User: The target is the potassium transporter TrkA from Actinomycetes, possibly just one domain of it: MGKGVRVQELPGIGKRYDFDLGGSSDRISLVVRRDGVRDLYVFTAKSDEPVAVIELTEEQSRKVGAVLAGTFFD

The starting binder is this nanobody: QVQLQESGGGLVQPGGSLRLSCAASGFTSNDQFLSWVRQAPGEGREWVSSIDYMRGRGYYADSVKGRFTIARDNVKNTLYLLMDSLKSDDTAVYYCAKRGEPSPDGDFDYWGQGTQVTVSS

In silico complex, binder last:
Amino acid sequence: MGKGVRVQELPGIGKRYDFDLGGSSDRISLVVRRDGVRDLYVFTAKSDEPVAVIELTEEQSRKVGAVLAGTFFD
Amino acid sequence: QVQLQESGGGLVQPGGSLRLSCAASGFTSNDQFLSWVRQAPGEGREWVSSIDYMRGRGYYADSVKGRFTIARDNVKNTLYLLMDSLKSDDTAVYYCAKRGEPSPDGDFDYWGQGTQVTVSS
């Protein structure tokens, strides 16, 4: 078992990160593309396919990450 | 069950065109892509192209960029690879492939039977 994050190489695309969120039935998967763009995929417990995808530039990802981590200062 | 079946291979001259098809059914909760992978005689497997289910965005190996186009028919749930300007180096068995459970190696878990593409003068 990993550290709650599984990493998978996607040849020619980038890397996929899958998060162990504990008992939650909803999931997220993040693809960091080779060009630095991130695709955030959202799954529900009842879906075999993602129900949404959000594209984030590298800059947008830094902002979202900082807010999530509590390190964003205006 | 994931089932993948390729068709459309054949013999073509250099500069020719082919369209490959993959009938796909069944999904895993961890697979956002459907992919084409090829294997030339005596070579390892080479990723060719992938398409994202949600956005329909195509990704291509450098060796085929500008010549190949990946597309999906949403109604038929069929994956296509449109191959133009074919070269002898494109000679290979072409597989439609999917990943299952995430793994560090990024291996494909599900494969079709393959379809032969031969480009010769």
């Amino acid at each position: 078992m990993g550290k709650g994050v599984r990493v998978q190489e996607l040849p020619g695309i980038g890397k996929r990160y899958d998060f162990d969120l504990g008992g939650s039935s909803d999931r997220i998967s993040l693809v960091v593309r080779r060009d630095g763009v991130r695709d955030l995929y959202v799954f529900t417990a009842k879906s075999d396919e993602p129900v949404a995808v959000i594209e984030l530039t590298e800059e947008q990802s830094r902002k979202v990450g900082a807010v999530l981590a509590g390190t964003f200062f205006d | 069950q994931v089932q993948l079946q390729e068709s459309g291979g054949g013999l073509v001259q250099p500069g020719g065109s082919l369209r490959l098809s993959c009938a796909a059914s069944g999904f895993t909760s961890n697979d956002q892509f459907l992919s084409w992978v090829r294997q030339a005689p005596g070579e390892g497997r080479e990723w060719v192209s992938s398409i994202d289910y949600m956005r329909g965005r195509g990704y291509y190996a450098d060796s085929v960029k500008g010549r190949f186009t990946i597309a999906r028919d949403n109604v038929k749930n069929t994956l296509y690879l449109l191959m133009d300007s074919l070269k002898s180096d494109d000679t290979a068995v072409y597989y439609c492939a999917k990943r299952g459970e995430p793994s560090p190696d990024g291996d494909f878990d599900y494969w079709g039977q393959g379809t032969q593409v031969t480009v010769s003068s």

How does it sit on the target?

Advisor: With residues numbered sequentially along each chain, Phe33 in CDR1, Trp47 in the framework, Tyr59 in CDR2 and Arg99 in CDR3 gather around the target's Leu10 to Ile13 stretch. Binder Gln32 and Asp52 meet target Tyr41, Met54 and Arg55 lie against target Val53, and Glu101 pairs with target Arg6. All the structures and binding changes discussed here are computed predictions, not measurements.

User: Does Gln32Lys with Pro102Met leave the binder's affinity intact?

Advisor: No, predicted affinity drops. Gln32 hydrogen-bonds to target Arg16 and Ser29, while the binder's Pro102, in CDR3, rests on target Arg6. The variant cannot be placed reliably, so neither mutation can be singled out. The start remains the incumbent, the best design so far.

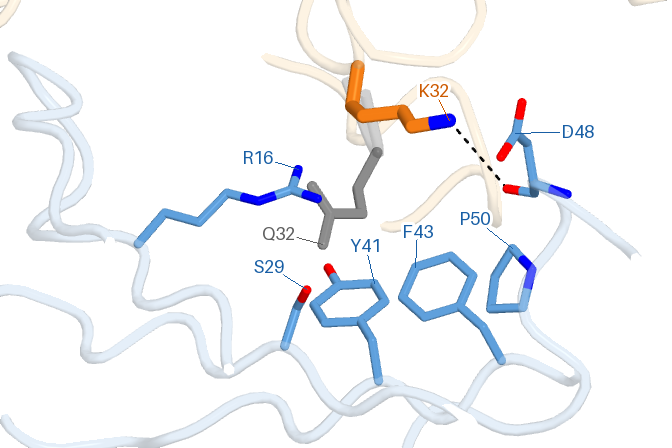
Gln32Lys near target Arg16, Ser29 and Tyr41, with the old side chain gray, the new one orange and target residues blue. These views use one predicted model apiece and draw its polar contacts as dashes; the text counts only contacts that most of the models share.

User: If Gln32Glu and Pro102Ser were the only differences, would binding remain the same?

Advisor: No, it is predicted to decrease, again with no dependable structure. Position 32 may prefer a neutral amide to either charge, but both steps also replace Pro102.

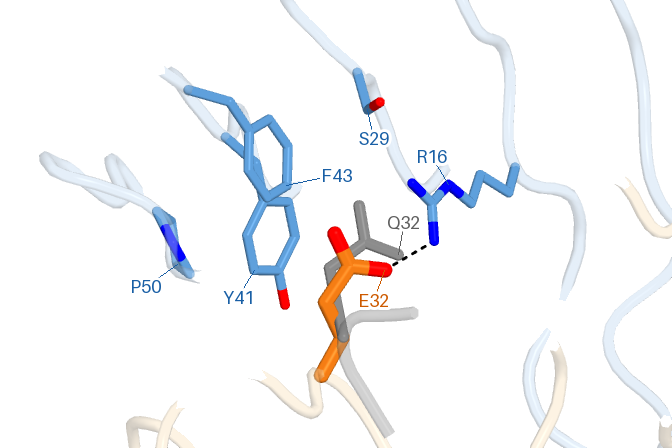
Gln32Glu near target Arg16, Ser29 and Tyr41.

User: Is Ser29His with Tyr59Thr neutral for binding?

Advisor: No, it is predicted to be strongly detrimental. The binder's Ser29, in CDR1, touches target Asp48, and its Tyr59 lies against target Ile13 and Arg33. Threonine probably cannot cover what the ring covers, though the variant's placement is uncertain.

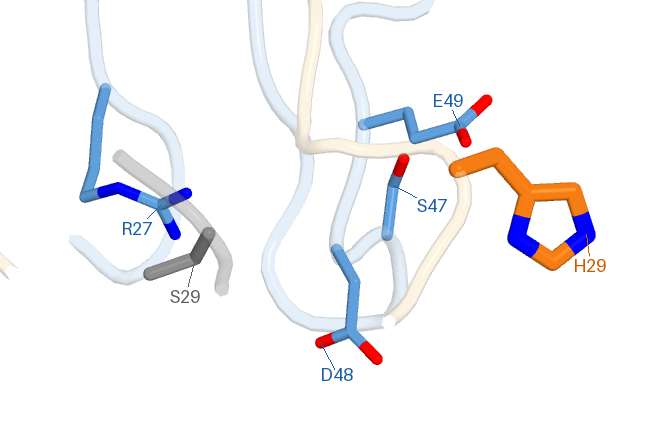
Ser29His overlaid on the earlier design's pose, near target Asp48 and Glu49.

User: Is complex formation favoured or disfavoured by Tyr59Ala alone?

Advisor: Disfavoured, in the prediction. No trustworthy pose emerges, but trimming the ring to a methyl group presumably sacrifices packing against target Ile13 and Arg33.

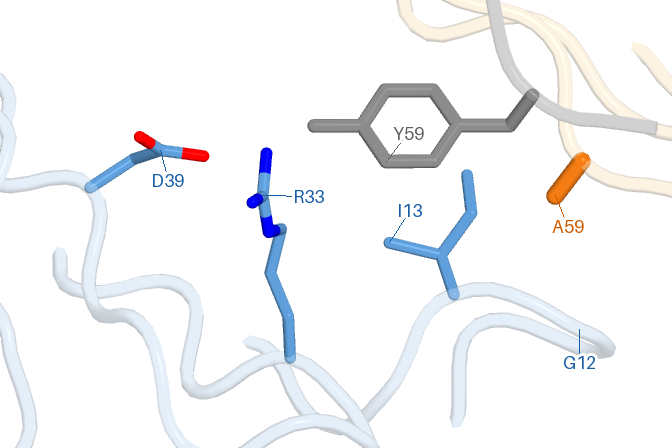
Tyr59Ala beside target Ile13 and Arg33.

User: If the incumbent acquires Ser29Gly and Arg55Thr, which way does binding move?

Advisor: Upward, by prediction, and this becomes the incumbent. Gly29 only grazes target Asp48. Thr55 stays against target Val53 but gives up arginine's hydrogen bond to that residue's backbone and its salt bridge to target Glu55. Meanwhile Gln32 gains a hydrogen bond to target Tyr41, and Phe33 reaches target Val31. Smaller side chains may let the loops settle better, though the credit belongs to the pair.

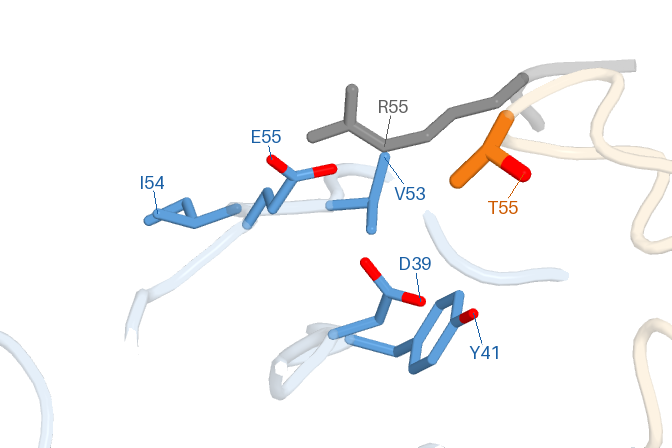
Arg55Thr beside target Val53 and Glu55.

User: Is adding Arg99Leu and Pro102Glu a gain or a loss?

Advisor: A large predicted gain, and both are carried forward. Leu99 sits on target Pro11, whereas arginine lay on target Leu10. Glu102 finds no lasting partner, whereas proline touched target Arg6 and Asp18. The binder's Gly100 backbone now bonds to target Gln8, Met54 reaches target Phe43, and Thr55 meets target Tyr41. Binder Asn30 and Asp31 lose their links to target Arg16, and Phe33 leaves target Val31. Leucine plausibly suits the nonpolar patch, and removing proline may free CDR3 to approach the target strand, but this step cannot separate those effects.

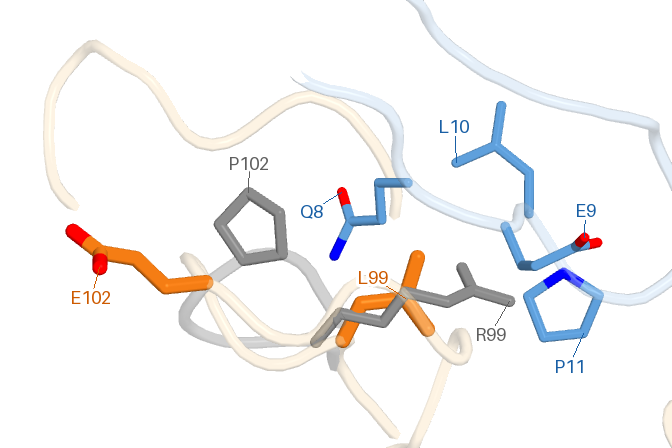
Arg99Leu and Pro102Glu near target Gln8 to Pro11, with the old binder overlaid on the new pose.

User: Does Gly29Phe leave affinity intact?

Advisor: No, modelled affinity drops sharply. Glycine brushes target Asp48, while phenylalanine finds no stable contact. Gln32 loses its hydrogen bonds to target Arg16 and Tyr41, and Met54 also leaves that tyrosine. The bulky ring may displace CDR1.

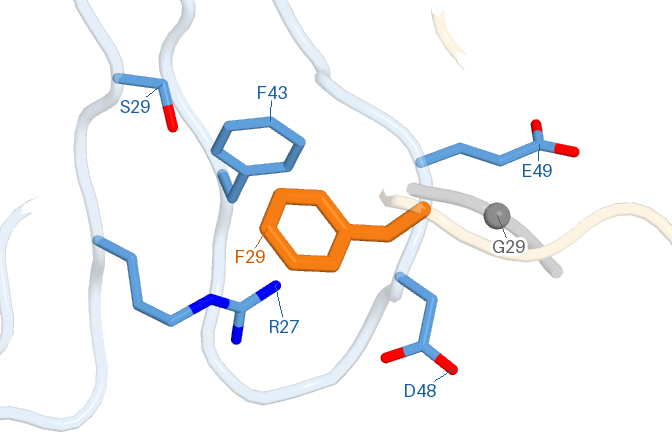
Gly29Phe near target Asp48 and Glu49, with the old binder overlaid on the new pose.

User: If Asp105Arg were the only difference from the incumbent, would binding remain the same?

Advisor: Yes, it is predicted to stay about the same, so Asp105 is kept. Either residue at this CDR3 position merely skims target Glu9, which probably explains why reversing the charge matters so little.

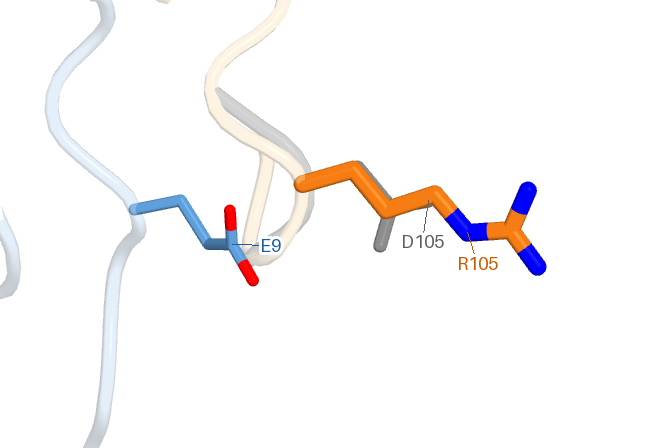
Asp105Arg near target Glu9.

User: Is Arg57Tyr a neutral change?

Advisor: No, it is computed to be very detrimental. In the incumbent's CDR2, Arg57 forms salt bridges with target Asp39 and Glu55 while lying against the like-charged target Arg33. The variant has no reliable pose, but an uncharged tyrosine cannot replace those bridges, which is the likely cost.

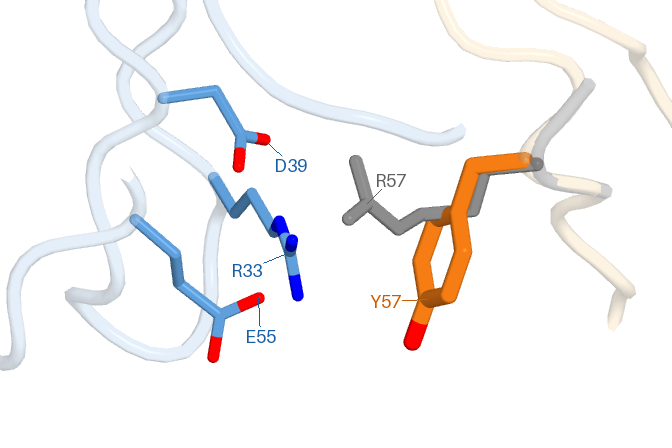
Arg57Tyr overlaid on the earlier design's pose, near target Arg33, Asp39 and Glu55.

User: Do Asn30Ser and Tyr59Trp favour or disfavour the complex?

Advisor: They strongly disfavour it in the prediction. Ser30 loses asparagine's faint touch on target Asp48, Trp59 meets target Ile13 as tyrosine does, and Thr55 slips off target Val53. These modest shifts do not explain so large a drop.

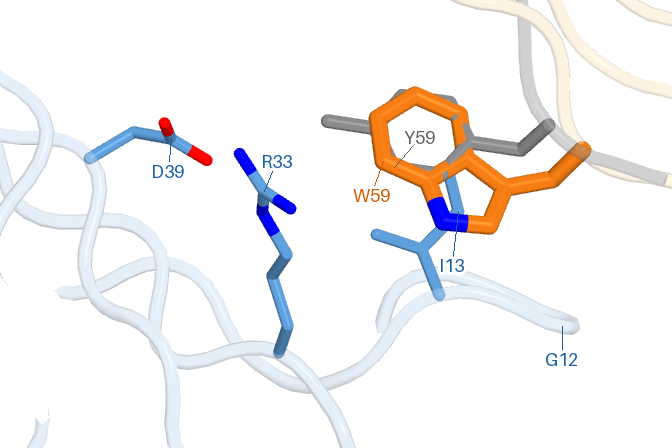
Tyr59Trp beside target Gly12, Ile13 and Arg33.

User: Suppose the incumbent acquires Asp52Glu. Where does binding go?

Advisor: Far downward, as modelled. Both acids touch and hydrogen-bond to target Tyr41, but the longer glutamate brings its negative charge close to target Asp39. Gln32 loses its bond to target Tyr41, and Met54 leaves target Tyr41 and Phe43. Repulsion and crowding probably unsettle the whole cluster.

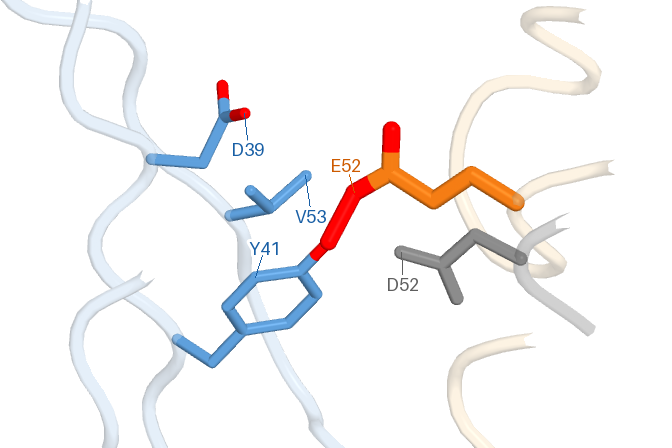
Asp52Glu beside target Asp39, Tyr41 and Val53.

User: Is Gly29Lys with Phe33Leu a gain or a loss?

Advisor: A large predicted loss. Lys29 turns a glancing contact with target Asp48 into a salt bridge, and Leu33 keeps phenylalanine's partners, target Leu10 and Ile13. Gln32 gains packing against target Arg16 but loses its bond to target Tyr41, and Gly100 loses its bond to target Gln8. A new salt bridge apparently cannot offset the disruption, whichever mutation causes it.

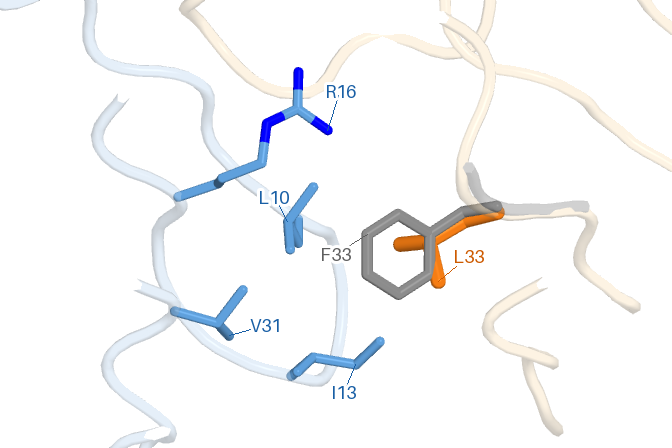
Phe33Leu among target Leu10, Ile13, Arg16 and Val31.

User: Does Met54Tyr leave affinity unchanged?

Advisor: No, predicted affinity actually increases, making this the incumbent. Tyr54 keeps methionine's contacts with target Tyr41, Phe43 and Pro50 and adds a hydrogen bond to the backbone of target Asp48, although Thr55 leaves target Tyr41. The ring seems to suit this aromatic patch, with its hydroxyl reaching a polar partner at the edge.

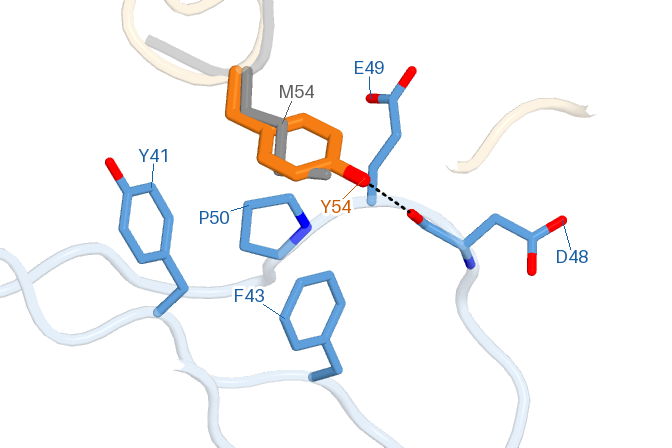
Met54Tyr among target Tyr41, Phe43, Asp48 and Pro50.

User: With Gln32Tyr and Pro104His as the only differences, would binding stay the same?

Advisor: No, it is expected to decrease greatly. Tyr32 leans on target Phe43 in place of glutamine's hydrogen bonds to target Arg16 and Tyr41. In CDR3, His104 keeps the backbone pairing with target Glu9 and adds a bond to the backbone of target Val7, while Leu99 reaches target Gln8. The lost glutamine bonds are the likelier cause, though that mutation is not isolated.

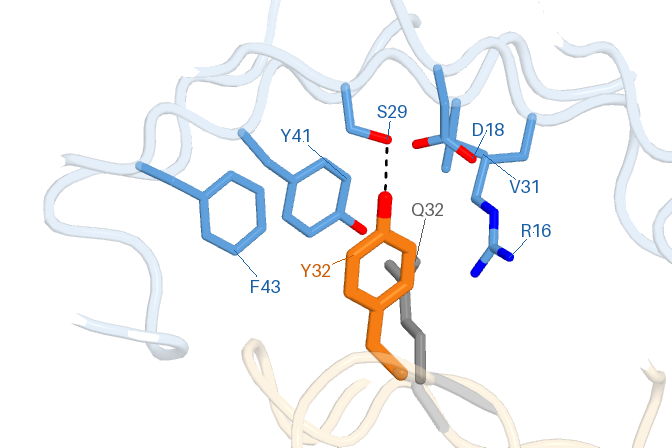
Gln32Tyr near target Arg16, Tyr41 and Phe43.

User: Are Tyr59Gln and Asp105Thr neutral together?

Advisor: No, they are predicted to be highly detrimental. Gln59 still meets target Ile13, and Thr105, like aspartate, hardly reaches target Glu9, but Arg57 loses its packing against target Arg33. The tyrosine ring may help position the neighbouring Arg57.

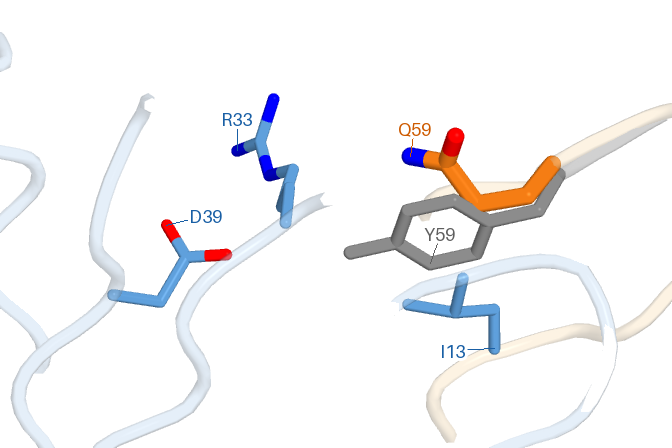
Tyr59Gln beside target Ile13, Arg33 and Asp39.

User: Is complex formation favoured or disfavoured by Phe33Lys?

Advisor: Heavily disfavoured, as computed. Lysine abandons the ring's contacts with target Leu10 and Ile13 and only brushes target Gln8. Hydrogen bonds from Gln32 to target Tyr41 and from Tyr54 to target Asp48 disappear, and Asp52 ends up near the like-charged target Asp39. A charged side chain seems a poor match for this hydrophobic patch.

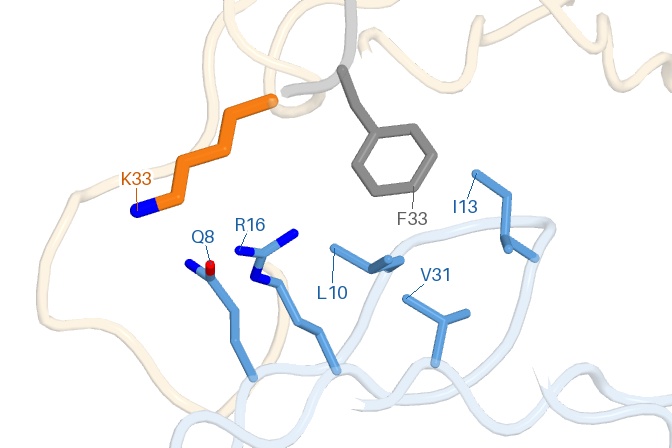
Phe33Lys near target Gln8, Leu10 and Ile13.

User: If the incumbent takes on Phe108Val, which way does binding move?

Advisor: Downward, by prediction. Phe108 in CDR3 rests on target Pro11, whereas valine makes no lasting contact, probably because it is too short. The backbone bond from binder Ser103 to target Gln8 also goes.

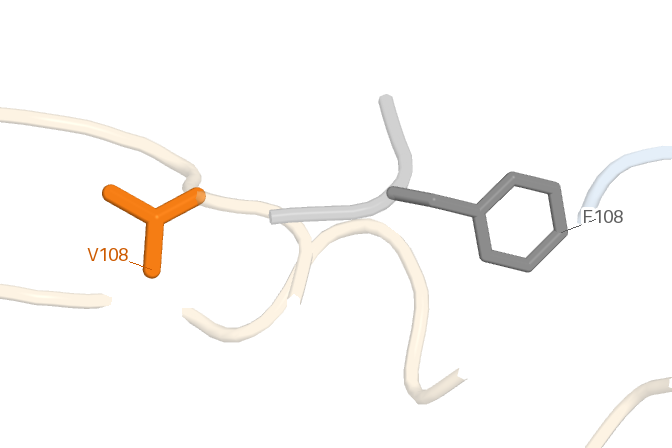
Phe108Val with the old binder overlaid on the new pose and no target residue near enough to draw.

User: Is Tyr59Asn with Glu101Asp a gain or a loss?

Advisor: A predicted loss. Asn59 still touches target Ile13, and neither acid at binder position 101 has a steady partner, but Tyr54 loses its bond to target Asp48. Removing the ring at 59 is a plausible cause, given Tyr59Ala, though the contacts do not settle it.

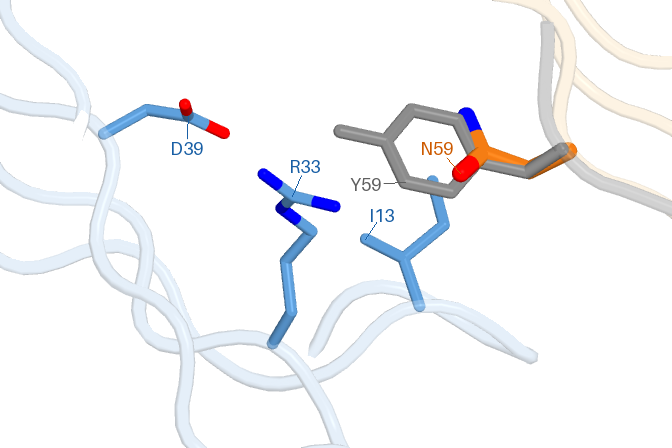
Tyr59Asn beside target Ile13, Arg33 and Asp39.

User: Which design comes out best overall?

Advisor: The one carrying Ser29Gly, Met54Tyr, Arg55Thr, Arg99Leu and Pro102Glu. It is predicted to bind far better than the start, with a confidently modelled interface: QVQLQESGGGLVQPGGSLRLSCAASGFTGNDQFLSWVRQAPGEGREWVSSIDYYTGRGYYADSVKGRFTIARDNVKNTLYLLMDSLKSDDTAVYYCAKLGEESPDGDFDYWGQGTQVTVSS

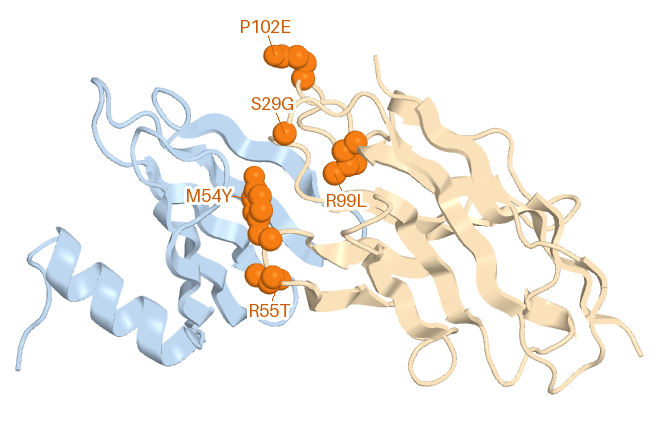
The whole final complex, with the target pale blue, the binder pale orange and side chains that differ from the start as orange spheres.

User: What does this target want from a binder?

Advisor: The predictions favour hydrophobic cover over the target's Leu10 to Ile13 stretch, supplied by binder Phe33, Trp47, Tyr59, Leu99 and Phe108. Beside it, the CDR3 backbone at Gly100, Ser103 and Pro104 hydrogen-bonds to target Gln8 and Glu9.

Around target Tyr41, they favour a neutral amide at binder position 32, a short acid at 52 and a ring that can also hydrogen-bond at 54. A positive Arg57 bridges target Asp39 and Glu55. Small residues at binder positions 29 and 55 are favoured as a pair, while 105 tolerates a charge reversal.

They disfavour bulk at binder position 29, lysine at 33, a longer acid at 52, tyrosine at 57 and a shortened side chain at 108. Every variant replacing Gln32 or Tyr59 also fares worse, though mostly alongside a second mutation. Preserving the network around target Tyr41 appears to matter more to predicted binding than adding a contact at the rim.